The target is the TniQ protein from Bacillales.

Target sequence: MANIFEIRKKLEAFIELLASNRVDRFYPSALAKHLGISSSEAFNYLLERTGTGDQLILKWELRCPHCYRTINITNEIELDEEFQCNCGEEFDLRSSDFFPAFQINPSYKEFLKDEIKKKSNLSLRTLQMI

Starting nanobody sequence: QVQLVESGGGLVQAGGTLKLSCAASGSVSNIVGQAWYRQAPGKQRELVASISLGGNTKYADSVKGRFTISKDNAENTLYLRMNSLKPEDTAVYYCKALQYRGSLVPDYWGQGTQVTVSS

Backbone model:
Amino acid sequence: MANIFEIRKKLEAFIELLASNRVDRFYPSALAKHLGISSSEAFNYLLERTGTGDQLILKWELRCPHCYRTINITNEIELDEEFQCNCGEEFDLRSSDFFPAFQINPSYKEFLKDEIKKKSNLSLRTLQMI
Amino acid sequence: QVQLVESGGGLVQAGGTLKLSCAASGSVSNIVGQAWYRQAPGKQRELVASISLGGNTKYADSVKGRFTISKDNAENTLYLRMNSLKPEDTAVYYCKALQYRGSLVPDYWGQGTQVTVSS
Repeated sequence: MANIFEIRKKLEAFIELLASNRVDRFYPSALAKHLGISSSEAFNYLLERTGTGDQLILKWELRCPHCYRTINITNEIELDEEFQCNCGEEFDLRSSDFFPAFQINPSYKEFLKDEIKKKSNLSLRTLQMI
Repeated sequence: QVQLVESGGGLVQAGGTLKLSCAASGSVSNIVGQAWYRQAPGKQRELVASISLGGNTKYADSVKGRFTISKDNAENTLYLRMNSLKPEDTAVYYCKALQYRGSLVPDYWGQGTQVTVSS
């Protein structure tokens, strides 16, 4: 059995890597591929990082069942409402039209930028002292 | 597969209270939304209340202020507390769950529980 603490450590590193490389949003399948686990397992681990002020924000991508483009991004799955796509088609929202994605919290991205800047400034100060 | 079993229905006088339960079993991980629907004889099934993964709730106008949806994640059970019941609330009540299954979000339905409100 995989050690859950090792998985969570790898998860933390994965999120930090993506945040540092200008990734804004990613799917559970990306983590699943990285760790060699199912997308359902990846989703469950990613949810652990979605609390208020945490690293990730769960989003739902609404995709048009006719043209397959993402036409809206919401915080919630919305059902039983009529929607009109820019492709010209109308349809009632169904759960099958929603796909989960994890947005990297912009505040976390700014935190990482500041941490990198602090390390660079400390390095410069150290060099100046010698 | 998720199996849903509703309970707690019955006969109650107008103004009364009932609490419905929906027990989920089977593969219950990654439930991302839950709802109660109802269907009166000869009418279409209608949404009564929903609760999102994050705990945000929505209610049909006809039940707002009288009904409360809640969930117990440790027991995998969805609840509907129904106060101030009216004869118009008479229906079969169905539980629905949405589950993330890797690339799809299928829905699952219970078989329903009868609620009858007498005047």

All structures and outcomes here are computed rather than measured, with each effect judged by comparing predicted interfaces.

## Step 1: Position 56

The first replacement is arginine in place of Asn56, a residue in the binder's CDR2 loop that hydrogen-bonds to the target's Glu76. In essence, it leaves predicted binding as it was, so the starting design remains the parent sequence, the best so far.

Arginine only grazes Glu76. Its opposite charge may make up for the lost bond, or that bond may matter little.

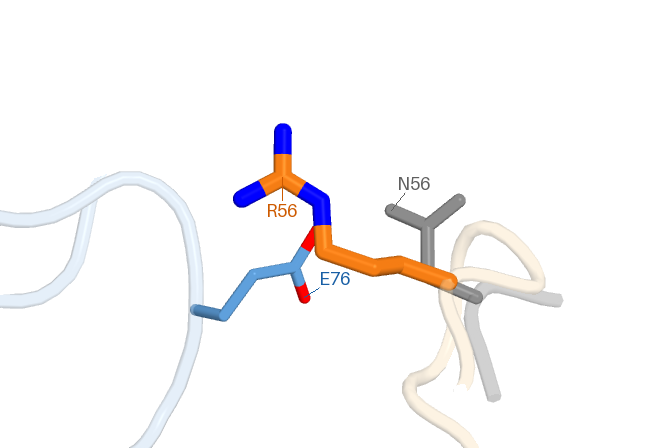
Arginine (orange) in place of Asn56 (gray), with the target's Glu76 (blue). Each close-up shows one of several predicted models, with close polar atoms joined by dashes; the discussion ignores those that don't recur across predictions.

## Step 2: Positions 30 and 32

CDR1 takes histidine in place of Asn30 and methionine in place of Val32. Asn30 hydrogen-bonds to the backbone of the target's Ser40 and rests against Phe43, while Val32 sits against the target's Phe43 and Trp60. The pair is predicted to be highly detrimental to binding and is dropped.

The binder can no longer be placed reliably. Larger side chains may crowd this aromatic patch, though either replacement could be responsible.

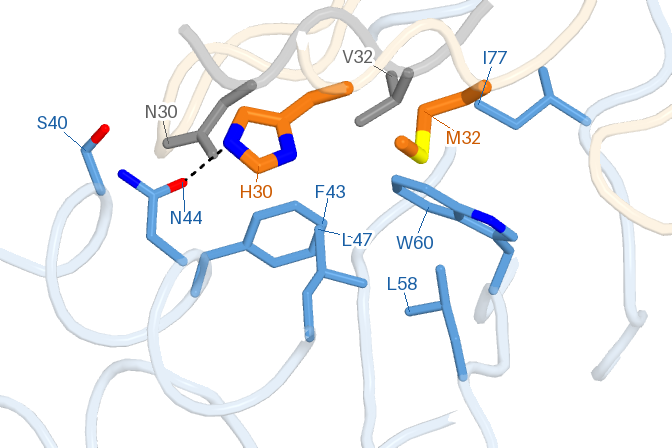
Histidine and methionine in place of Asn30 and Val32, with target residues including Ser40, Phe43 and Trp60.

## Step 3: Positions 32 and 53

Next come histidine in place of Val32, which meets the target's Phe43 and Trp60, and tyrosine in place of Leu53, which meets its Leu47. With these, modelled affinity falls sharply, and neither is kept.

No dependable binding arrangement emerges. Bulky rings with polar groups may suit this greasy surface poorly, but their effects cannot be separated.

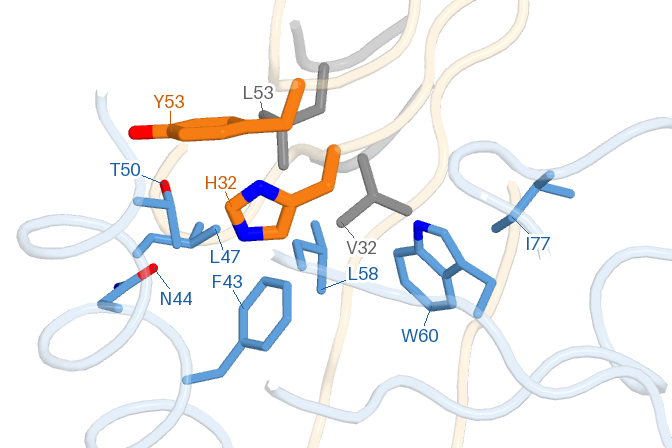
Histidine and tyrosine in place of Val32 and Leu53, with target residues including Phe43, Leu47 and Trp60.

## Step 4: Position 30

Threonine goes in place of Asn30, the partner of the target's Ser40 backbone and Phe43 ring. All told, this variant is predicted to bind far more weakly, and the parent sequence stands.

Threonine just brushes Ser40, losing both the hydrogen bond and the ring contact, perhaps because its branched side chain lacks the reach. In the binder's CDR3, Leu104 settles against the target's Trp60 and Ser95, while Val105 stops leaning on that serine.

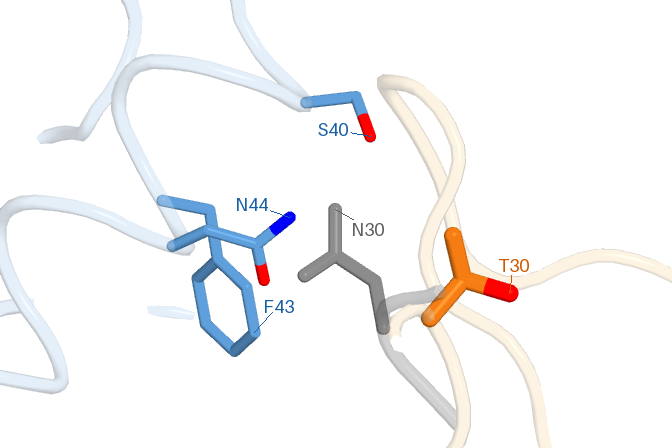
Threonine in place of Asn30, with the target's Ser40, Phe43 and Asn44.

## Step 5: Position 30

Now it is arginine in place of Asn30, again facing the target's Ser40 and Phe43. Per the model, binding moves neither clearly up nor down, so asparagine stays.

Arginine lies along the target's Ser40, Phe43 and Asn44, and the binder's Ser52 nestles against the target's Glu76. The broader contact plausibly offsets the missing hydrogen bond.

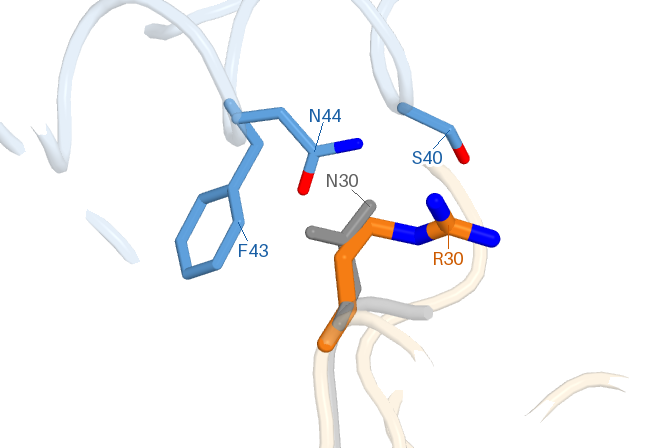
Arginine in place of Asn30, with the target's Ser40, Phe43 and Asn44.

## Step 6: Position 100

CDR3 receives asparagine in place of Tyr100, whose ring sits among the target's Pro28, Ser40, Phe43 and Pro100. The prediction: likely a much poorer binder than the parent sequence, which is retained.

Where this variant sits is uncertain. A small polar amide probably cannot fill the space that an aromatic ring occupies between prolines and a phenylalanine.

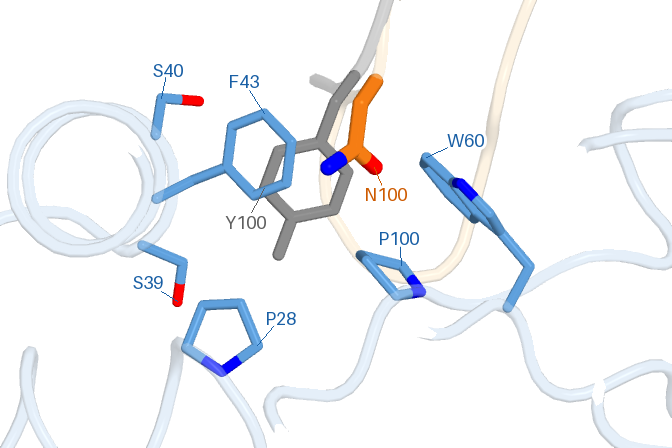
Asparagine in place of Tyr100, overlaid on the parent's pose, with target residues including Pro28, Phe43 and Pro100.

## Step 7: Positions 30 and 100

This step puts glutamine in place of Asn30 and glutamate in place of Tyr100, both of which touch the target's Ser40 and Phe43. What the pair does, basically, is cut predicted binding severely, and it is discarded.

The modelled complex is too uncertain to show contacts. Losing the ring could be enough, as in step 6, though glutamine may contribute.

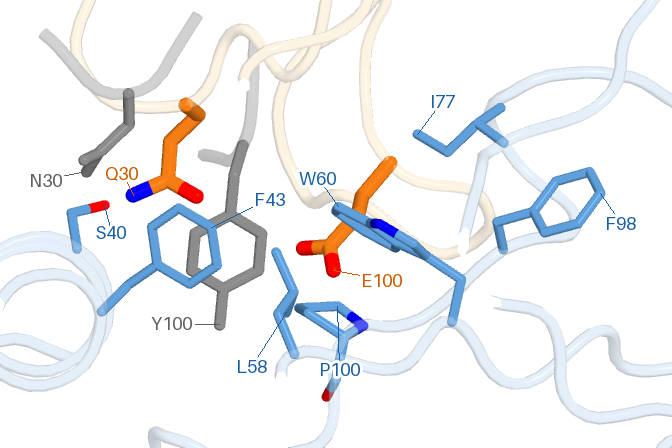
Glutamate and glutamine in place of Tyr100 and Asn30, overlaid on the parent's pose, with target residues including Ser40, Phe43 and Pro100.

## Step 8: Position 29

Isoleucine goes in place of the binder's Ser29, a CDR1 residue with no consistent target contact. This replacement is predicted to benefit binding, and the variant becomes the parent sequence.

Isoleucine itself only skims the target's Ser40 and Asn44. However, the binder's Asn30 gains a further hydrogen bond to the first and presses against the second, suggesting that isoleucine helps by positioning the loop.

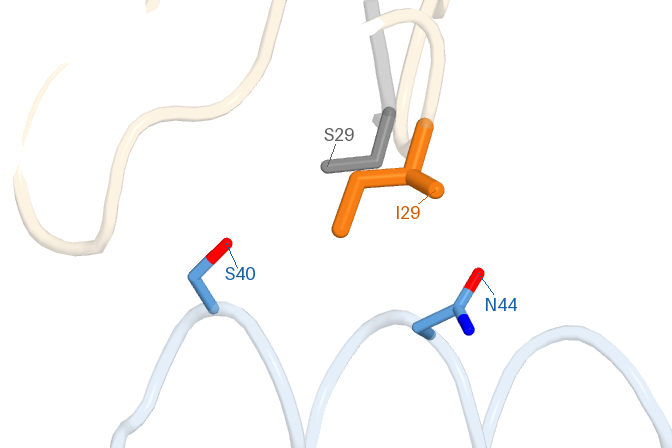
Isoleucine in place of Ser29, with the target's Ser40 and Asn44.

## Step 9: Positions 100 and 104

CDR3 takes phenylalanine in place of Tyr100 and isoleucine in place of Leu104. The tyrosine contacts the target's Pro28, Ser40, Phe43 and Pro100, and the leucine grazes its Ser96. With both replacements, predicted affinity rises, giving a new parent sequence.

On the target, the ring trades Pro28 for Ser39, and the isoleucine brushes Phe99. The binder's Ser103 gains a hydrogen bond to the target's Ser39, while its Asn30 loses the extra bond from step 8. Shedding the hydroxyl may let the ring and loop settle better, but neither replacement is tested alone.

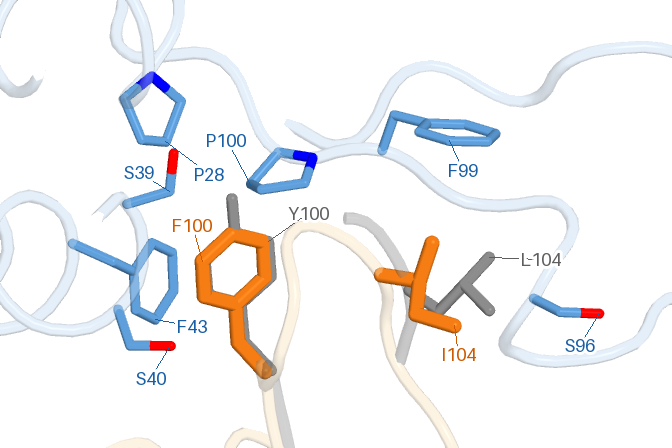
Phenylalanine and isoleucine in place of Tyr100 and Leu104, with target residues including Ser39, Phe43, Phe99 and Pro100.

## Step 10: Position 98

Glutamate goes in place of Leu98, a CDR3 residue tucked against the target's Ile77, Leu79 and Ser95. Overall, the variant is expected to bind much more weakly, so leucine stays.

The model finds no convincing placement. A likely reason is the cost of stripping water from a charged group to set it against hydrophobic side chains.

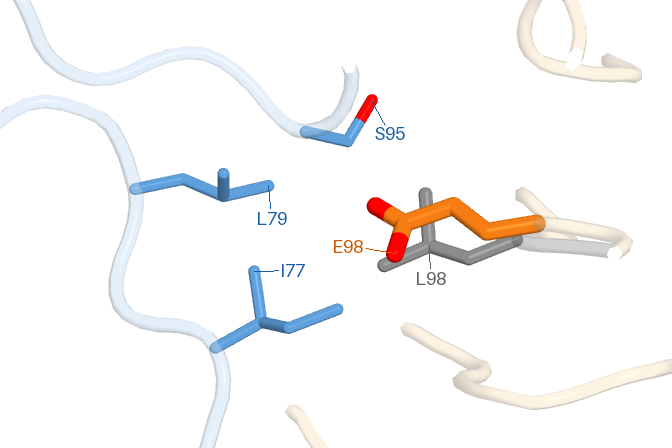
Glutamate in place of Leu98, with the target's Ile77, Leu79 and Ser95.

## Step 11: Position 101

Glutamate in place of Arg101 reverses the charge of a residue in faint contact with the target's Ser40. Modelled binding shows no real shift either way, and the parent sequence is unchanged.

Glutamate touches Ser40 just as lightly, so charge here seems unimportant. The binder's Asn30 regains its extra bond to that serine, while Phe100 and Ser103 let go of the target's Ser39, changes that may cancel.

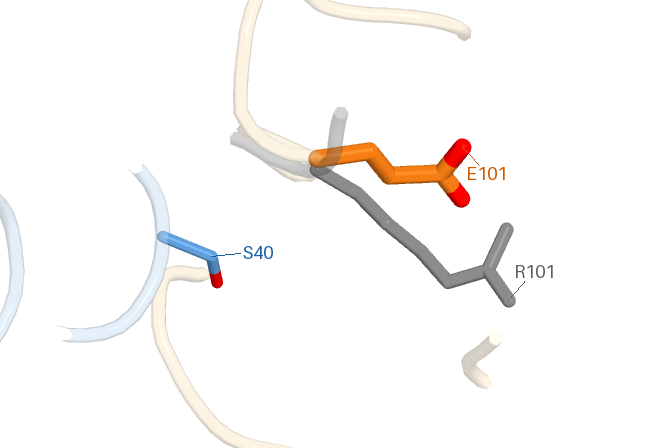
Glutamate in place of Arg101, with the target's Ser40.

## Step 12: Position 30

Arginine in place of Asn30 returns, in a parent sequence where the asparagine bonds to the target's Ser40 backbone and rests on both Phe43 and Asn44. The computed verdict: likely a far poorer binder, and not carried forward.

Arginine meets the target's Phe43, Asn44 and Leu47 but leaves Ser40. This replacement is neutral in step 5, so context matters: the changes adopted since may leave arginine less free to lie against that serine.

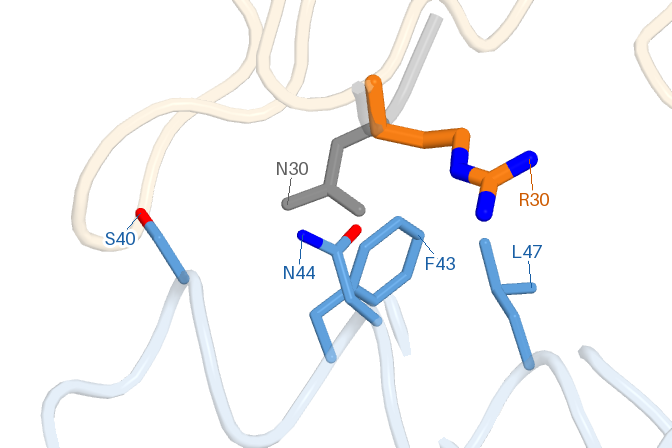
Arginine in place of Asn30, with the target's Ser40, Phe43, Asn44 and Leu47.

## Step 13: Positions 30 and 100

Here the binder has proline in place of Asn30 and tyrosine in place of Phe100. On the target, the asparagine touches Ser40, Phe43 and Asn44, and the phenylalanine touches Ser39, Ser40, Phe43 and Pro100. The net effect is a large drop in predicted binding, so both replacements are set aside.

Proline keeps the packing but not the hydrogen bond. Tyrosine adds the target's Pro28, and the binder's Ser103 loses its bond to Ser39. Either lost bond could contribute, as could proline's rigid backbone.

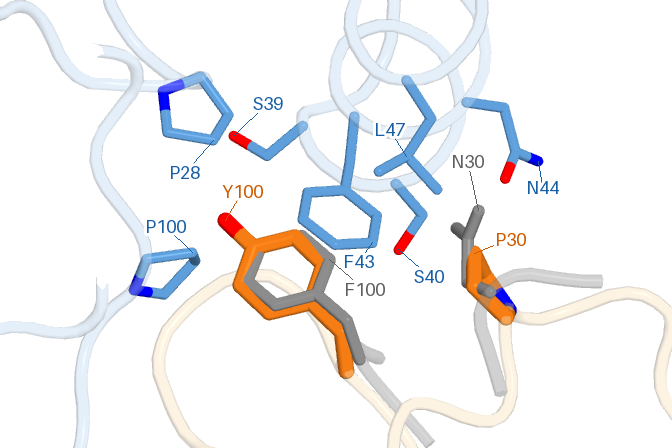
Tyrosine and proline in place of Phe100 and Asn30, with target residues including Pro28, Ser39, Ser40 and Phe43.

## Step 14: Position 53

CDR2 gets glycine in place of Leu53, which now only skims the target's Leu47 and Leu58. In this binder, the replacement is predicted to be detrimental to binding, and leucine is kept.

Glycine makes no lasting contact, although the binder's Val105 picks up the target's Ile77. Even light hydrophobic cover may be useful, or glycine may loosen the loop.

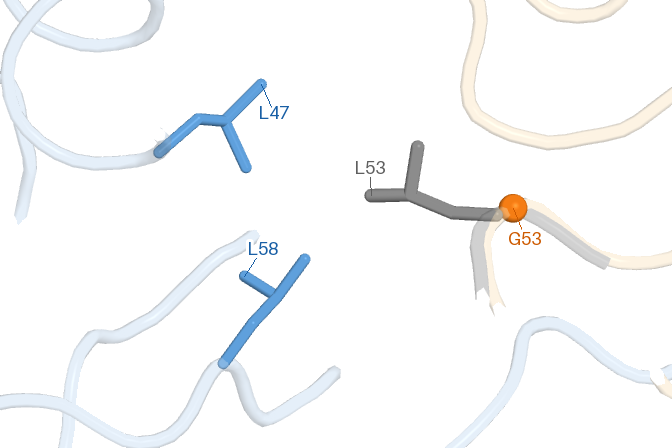
Glycine in place of Leu53, with the target's Leu47 and Leu58.

## Step 15: Positions 102 and 106

Serine goes in place of Gly102 and tyrosine in place of Pro106, residues that graze the target's Ser40 and Ser95 respectively. With these, computed affinity stays about where it was, and neither is adopted.

Both contacts remain slight, which may explain the tolerance. Elsewhere, the binder's Ser52 and Asn56 press against the target's Glu76, Val105 meets the target's Ile77, and Leu98 slips off the target's Ser95.

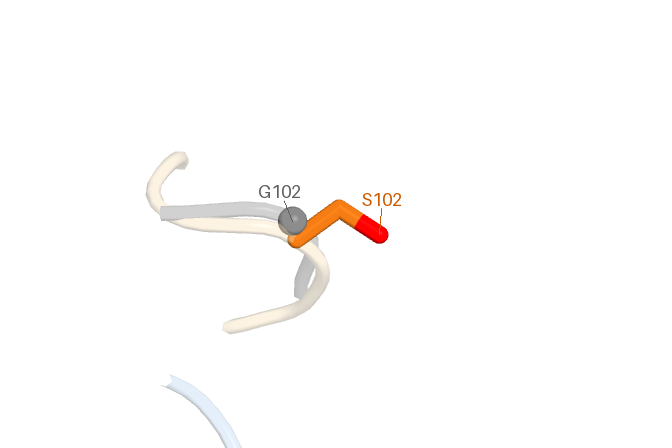
Serine in place of Gly102, with no target residue near enough to draw.

## Step 16: Positions 101 and 103

CDR3 takes glutamate in place of Arg101, which brushes the target's Ser40, and aspartate in place of Ser103, which hydrogen-bonds to its Ser39. All told, the variant is predicted to bind much the same, so the parent sequence holds.

Aspartate preserves the bond, glutamate stays at the margin, and the binder's Asn56 adds contact with the target's Glu76. Either small polar residue appears to serve at position 103.

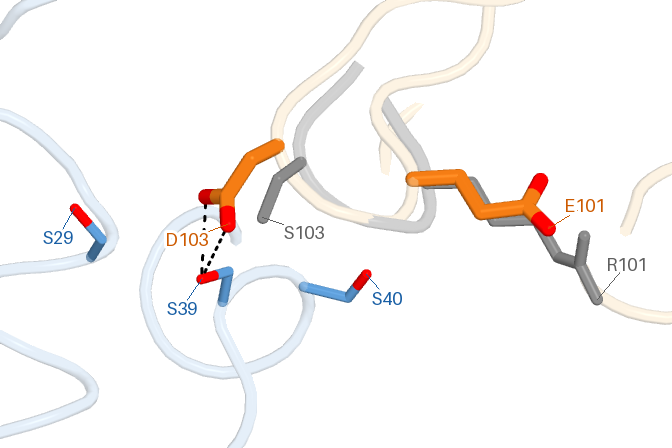
Aspartate and glutamate in place of Ser103 and Arg101, with the target's Ser29, Ser39 and Ser40.

## Step 17: Positions 30 and 52

Glycine goes in place of Asn30, which engages the target's Ser40, Phe43 and Asn44, and histidine in place of Ser52, which hydrogen-bonds to its Glu76. Per the model, binding moves steeply downward, and the pair is dropped.

No trustworthy complex results. Glycine removes the bonding side chain and histidine may be too bulky, but the share of each is unknown.

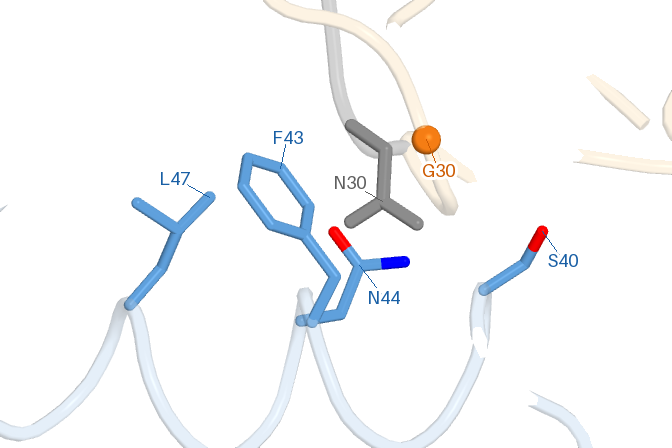
Glycine in place of Asn30, with the target's Ser40, Phe43, Asn44 and Leu47.

## What this target wants

The best design overall comes from step 9, with isoleucine in place of Ser29, phenylalanine in place of Tyr100 and isoleucine in place of Leu104.

Final sequence: QVQLVESGGGLVQAGGTLKLSCAASGSVINIVGQAWYRQAPGKQRELVASISLGGNTKYADSVKGRFTISKDNAENTLYLRMNSLKPEDTAVYYCKALQFRGSIVPDYWGQGTQVTVSS

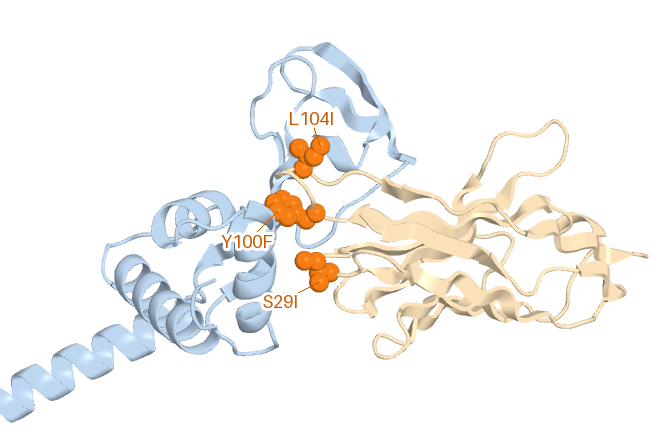
The final complex, with the target pale blue, the binder pale orange and the side chains that differ from the start as orange spheres.

The predictions favor hydrophobic cover on two target patches. Around the target's Phe43, Trp60 and Pro100, that means an aromatic ring at binder position 100 and probably a compact valine at 32, a position changed only in pairs. Against the target's Ile77 and Leu79, it means leucine at 98. In the binder, Ile29 and Leu53 help despite light contact, and Phe100 and Ile104 are favored as a pair.

Among polar contacts, the predictions most clearly favor the binder's Asn30, bonded to the target's Ser40 backbone. The best design also hydrogen-bonds through Tyr37 to the target's Asp80, through Ser52 and Asn56 to its Glu76, through Ser103 to its Ser39, and through the Val105 backbone to its Ser95.

Binder positions 56, 101, 102, 103 and 106 accept the replacements tried without predicted gain. The changes to avoid are a negative charge at 98, a small polar residue at 100, glycine at 53 and the loss of asparagine at 30.